Scientist: The binder covers a mostly hydrophobic helical patch, edged by basic residues, on a nuclear transport factor 2 family protein from Cytophagales.

The target sequence is MHEAIIRDFYTAFNRKDYAAMQALYHPQATFYDPVFQQLDTAEVKAMWQMLLTASRDLAVKAHTIQTTGNRGSCTWEACYTFSRTGRLVHNIVQATFEFRDGKIYRHTDRFDFWRWSRQALGAAGWLLGWSPMVRNKVRQTARRGLDAFLAARR

The starting binder, a 67-residue minibinder, is MTAEEAFEKLAYWVETGEALKIIKLYHDFLAADPQNKEDLKRYVADMQKVYSGRERDLLLFLAFMLD

Backbone model:
Amino acid sequence: MHEAIIRDFYTAFNRKDYAAMQALYHPQATFYDPVFQQLDTAEVKAMWQMLLTASRDLAVKAHTIQTTGNRGSCTWEACYTFSRTGRLVHNIVQATFEFRDGKIYRHTDRFDFWRWSRQALGAAGWLLGWSPMVRNKVRQTARRGLDAFLAARR
Amino acid sequence: MTAEEAFEKLAYWVETGEALKIIKLYHDFLAADPQNKEDLKRYVADMQKVYSGRERDLLLFLAFMLD
């Protein structure tokens, strides 16, 4: 049941069980979000592992789960401390899924980047979070972190 | 312009909401001399221990941007 896959994903996410999250992906899966942008299967599995290994206070919940055919969607919310600034973040994310062979085949997250930056980066995030300056730096930092994590796992 | 002077102007413009001036100063300061980036990184790291509140928040933002 595709709804159960979505529920299992966010239950695992909240308990920091990245291995359970990784197991729900199809071997050919892809992922997209505004920060990491396009990731292949190895990259998205590594991203969740990296984020959950580094997390100290993450809380995640999903709601408004809907499934039709091979597609699904939900809203999920995350509360955590952004380590670089020590500021609390409450992010609200819209997730969509395409399923294949009982696995997540395409996974897309969408959220308001400026809202995120206002919380994570403070007054400067309020003033500048709309700008390419801040957006490009966040994306660059995320990609560099993921690449380093992937390199260290070998 | 020194890293301290740059920080003081950035802090003032954050307080007054002058987003475009912040962007311009940041880019111009870093473009003017390669040493300016390293000087600002050092200033930001040193001063995080000294400031609290809004000034410390800006220092952390700059540390992130300069990394």

Colleague: Binder helices 1, 2 and 4 meet that patch. All structures and binding changes here are computed, reflecting how a model rates each variant's interface, and none is measured.

Scientist: What does Y26H+D67P do to the binder?

Colleague: It is predicted to be strongly deleterious, leaving no reliable pose. Y26, in helix 2, lies against target M133, while the terminal D67 forms a salt bridge with target R84 and a backbone hydrogen bond to K137. Histidine is smaller and more polar than tyrosine, and proline has no charge, so either could be responsible.

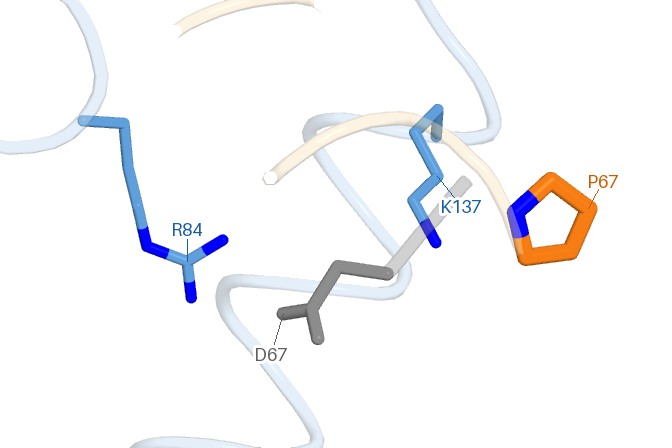
D67P overlaid on the earlier pose near target R84 and K137, with the old side chain gray, the new one orange and target residues blue. In every panel, a dashed line is a polar contact in that particular model; the text follows the consensus of the predictions, so the two can differ.

Scientist: And I22E+I23V+D67N?

Colleague: That scores far below the start, and the binder cannot be placed with confidence. Both helix 2 isoleucines rest on target L128, with I23 also reaching W130 and M133. The mutations put charge beside a leucine, shorten a hydrophobic contact and neutralize the partner of target R84, and their effects cannot be separated.

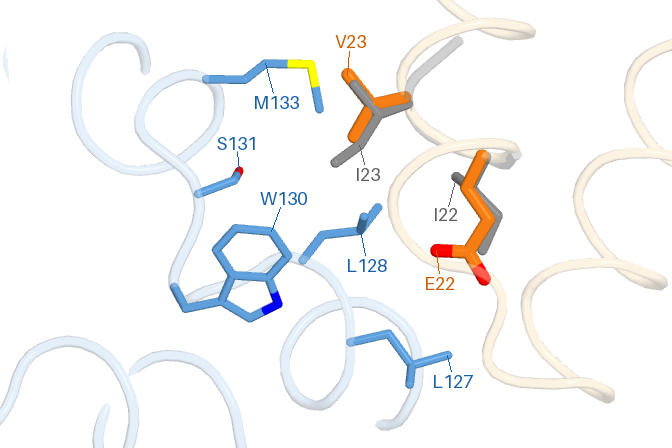
I23V and I22E near target L128, W130 and M133.

Scientist: What about Y26E+F61M?

Colleague: It is expected to reduce affinity sharply, with no dependable pose. Binder F61, in helix 4, nestles among target L121, A124, L128 and V134. Flexible methionine may fill that space poorly, and glutamate is an unlikely partner for target M133.

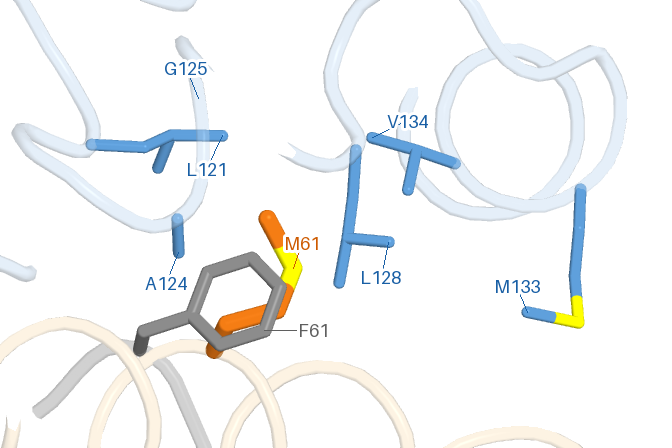
F61M among target L121, A124, L128 and V134.

Scientist: How does V14F+I22V fare?

Colleague: It scores above the start and becomes the best design so far. In helix 1, V14 touches only target L127, whereas phenylalanine also covers A123 and A124. V22 keeps the contact with target L128. Binder F61 gains M133, while F64 loses L121. The broader hydrophobic coverage may help, though both mutations arrive together.

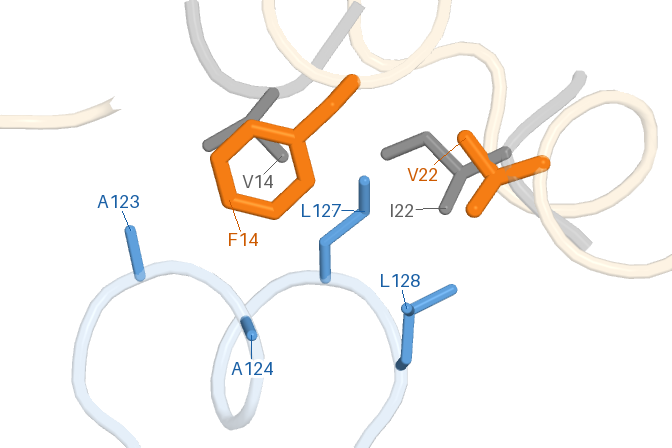
V14F and I22V beside target A123, A124, L127 and L128.

Scientist: Building on that, G17D+F64L?

Colleague: A large loss of affinity is predicted, and the pose becomes uncertain. Binder F64, in helix 4, sits against target R84, K137, V138 and T141, where leucine offers less surface. Loop residue G17 grazes target L127, and aspartate there could add unwelcome charge or strain the turn.

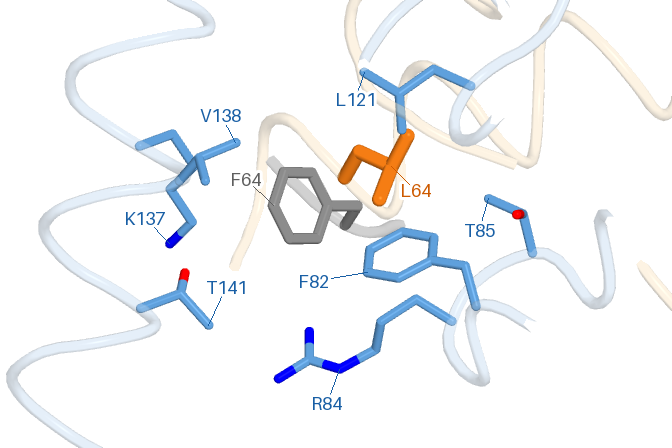
F64L overlaid on the earlier pose near target R84, K137, V138 and T141.

Scientist: What happens with R54V+D57S in helix 4?

Colleague: The pair is predicted to be neutral and is not kept. R54 only brushes target A123, while D57 forms a salt bridge with R87 and both touches A123 and hydrogen bonds to its backbone. Neither replacement holds a lasting contact, which suggests these polar interactions are dispensable.

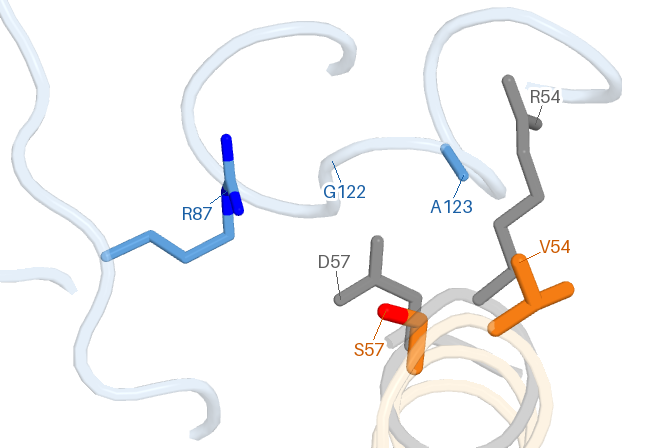
D57S and R54V near target R87, G122 and A123.

Scientist: And E4K+E18Q+E55R?

Colleague: This is expected to enhance affinity, and it becomes the best design so far. The positions lie in helix 1, the following loop and helix 4, and none engages the target steadily before or after. The binder becomes more positive, but the contacts don't explain the gain.

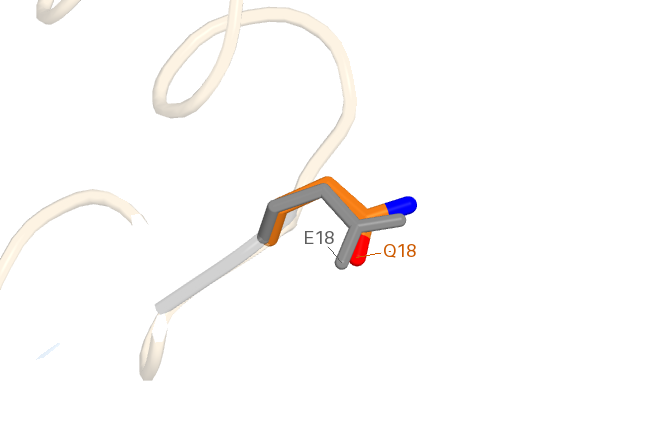
E18Q, with no target residue close enough to draw.

Scientist: How about F14E+F64L?

Colleague: It scores far below the best design so far. E14 keeps target L127 but loses A123 and A124, and L64 only skims R84, L121 and K137. Binder I23 also loses target W130, and D57 its packing against A123. Shrinking one ring and swapping the other for a charge probably loosens the hydrophobic fit.

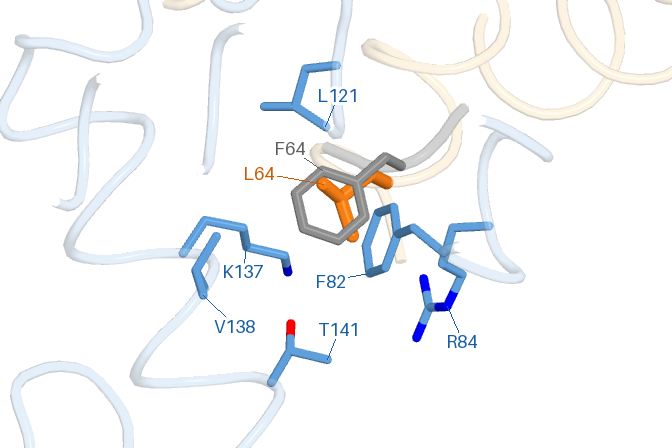
F64L near target R84, L121 and K137.

Scientist: What does D57P+M65W+D67Y do?

Colleague: It is predicted to be highly deleterious, and no trustworthy pose emerges. The salt bridges to target R87 and R84 both lose their aspartates. Proline may also disrupt helix 4, and tryptophan may be too bulky where binder M65 fits against target M133 and K137.

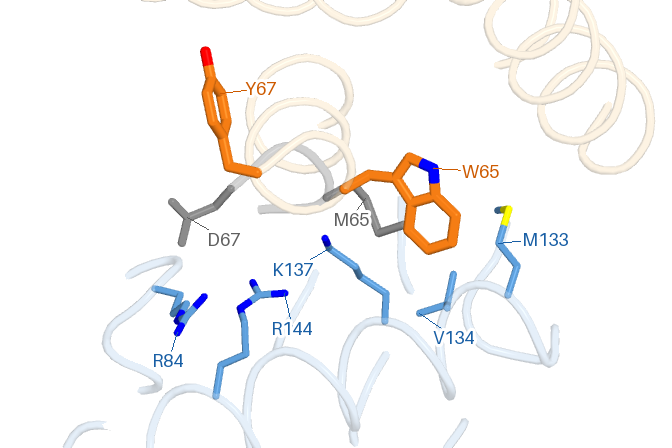
M65W and D67Y near target R84, M133 and K137.

Scientist: And I23W+F61I?

Colleague: Expected affinity drops steeply, with no convincing placement of the binder. Tryptophan could crowd target L128, W130 and M133, while branched isoleucine may not fill the space that binder F61 occupies. Both are hydrophobic, so shape probably matters as well.

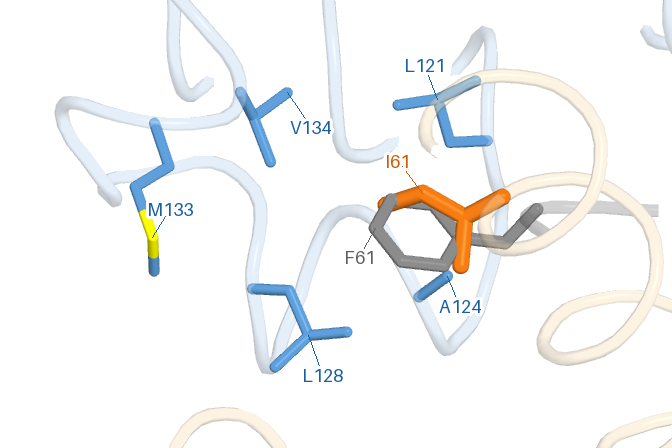
F61I among target L121, A124, L128, M133 and V134.

Scientist: What about I23L+F64Y?

Colleague: That scores below the best design so far. L23 keeps target L128 and W130 but trades M133 for S131, and Y64 keeps the phenylalanine's partners. Binder L20 gains W130 and M65 gains V134, while F61 loses M133. The cost may lie in poorer coverage of that methionine, or in accommodating tyrosine's hydroxyl.

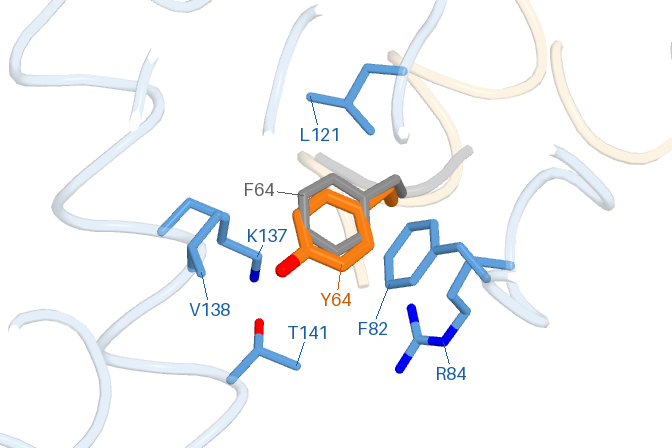
F64Y beside target R84, K137, V138 and T141.

Scientist: How does G17Y+I23Y+R54I compare?

Colleague: It is expected to reduce affinity. Y17 still only grazes target L127, and I54 settles against A123. Y23 touches L128, S131 and M133 and hydrogen bonds to S131 and the L128 backbone, but leaves W130. Despite other new packing, binder F61 loses M133 and M65 loses its backbone bond to K137. The added hydrogen bonds apparently don't make up for the altered fit.

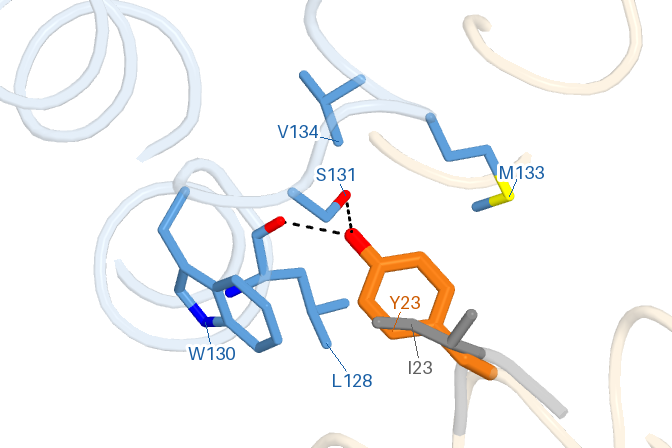
I23Y near target L128, W130, S131 and M133.

Scientist: And F14L+Q35E?

Colleague: The prediction is neutral, so neither is carried forward. L14 holds target L127 but gives up A123 and A124, while binder D57 picks up G122. Position 35, in helix 3, stays out of contact. A ring at 14 therefore seems optional.

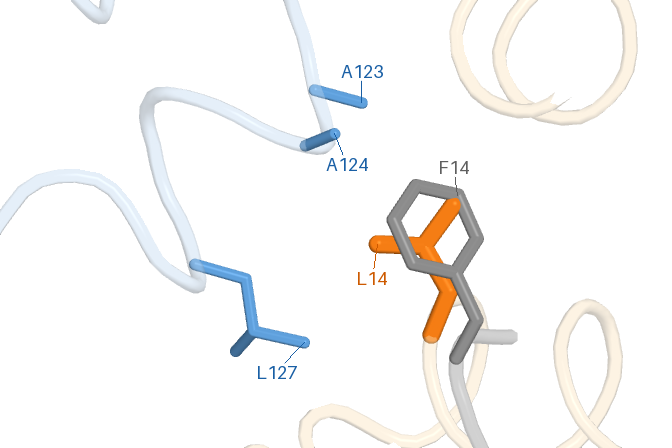
F14L beside target A123, A124 and L127.

Scientist: Then F14Q+R55Y?

Colleague: This is predicted to be strongly deleterious. Q14 touches only target L127, as leucine does, and position 55 has no stable contact either way. Binder R56 also comes close to the like-charged target R87. Taken with the glutamate design, this suggests position 14 needs a nonpolar side chain, though neither polar mutation appears alone.

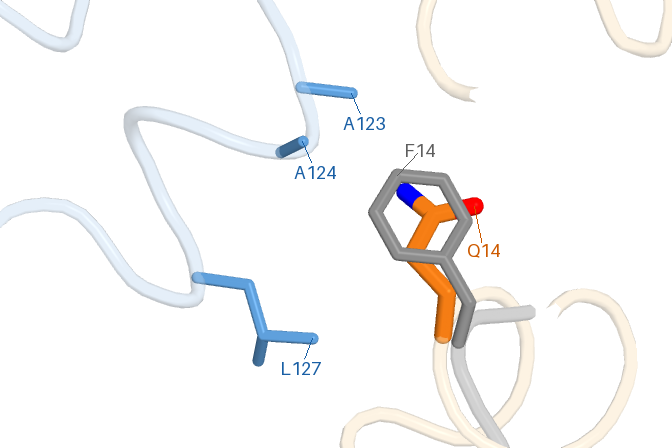
F14Q beside target A123, A124 and L127.

Scientist: What if Q18E+V22I restores those starting residues?

Colleague: It scores about level with the best design so far, which stays. Position 18 remains out of contact, I22 only brushes target L127 and L128, and binder D57 stops packing against A123. This hints that the earlier gains owe more to the mutations that accompanied E18Q and I22V.

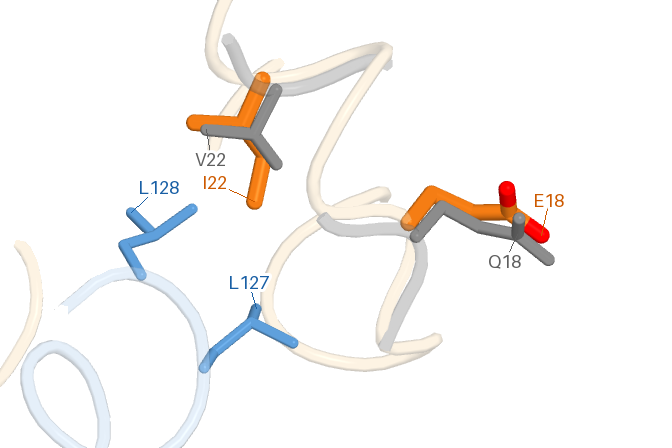
V22I and Q18E near target L127 and L128.

Scientist: And K49P+Y51D?

Colleague: The pair is predicted to be beneficial and is kept. Both lie in the loop before helix 4, and neither holds the target before or after. Binder R56 now hydrogen bonds to the backbone of target T85, despite nearing R87, and D57 touches G122. The altered loop may seat helix 4 better, an indirect effect that cannot be assigned to either mutation.

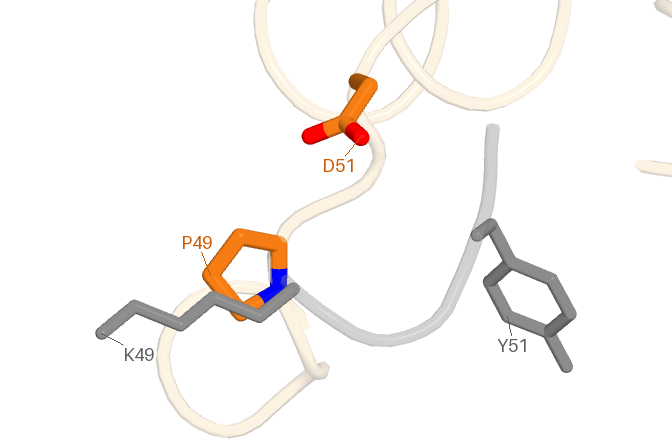
K49P and Y51D, with no target residue close enough to draw.

Scientist: Which design is best overall?

Colleague: The one carrying E4K+V14F+E18Q+I22V+K49P+Y51D+E55R. It scores far above the start, with a confidently predicted interface.

Its sequence is MTAKEAFEKLAYWFETGQALKVIKLYHDFLAADPQNKEDLKRYVADMQPVDSGRRRDLLLFLAFMLD

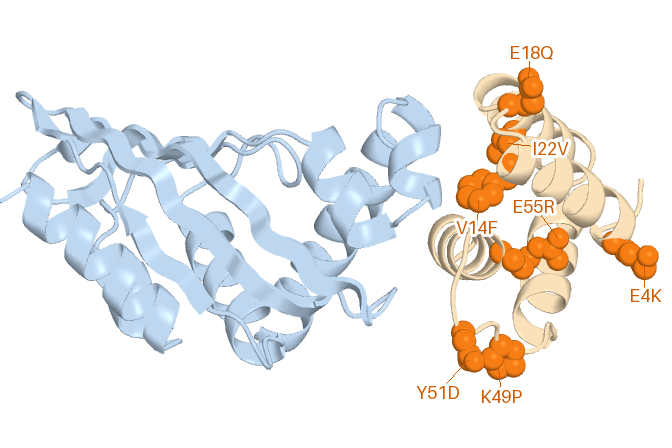
The final complex, with the target pale blue, the binder pale orange and side chains that differ from the start as orange spheres.

Scientist: So what does this target want from a binder?

Colleague: The predictions favor a closely fitted hydrophobic face. That means phenylalanine or leucine at binder position 14 against target L127, valine or isoleucine at 22 against L128, and I23 across L128, W130 and M133. They favor keeping F61 in the hydrophobic center, F64 against target V138, T141 and the long R84 and K137 side chains, and Y26 and M65 on M133.

At the rim, they favor retaining D67 opposite target R84, while the D57 salt bridge seems optional. Positions outside the interface, including the loop before helix 4, are also worth varying. They disfavor polar residues at 14, smaller side chains at 61 or 64, aromatic bulk at 23, and replacing Y26 with histidine or glutamate. Because every design combines mutations, these preferences for individual positions remain inferences.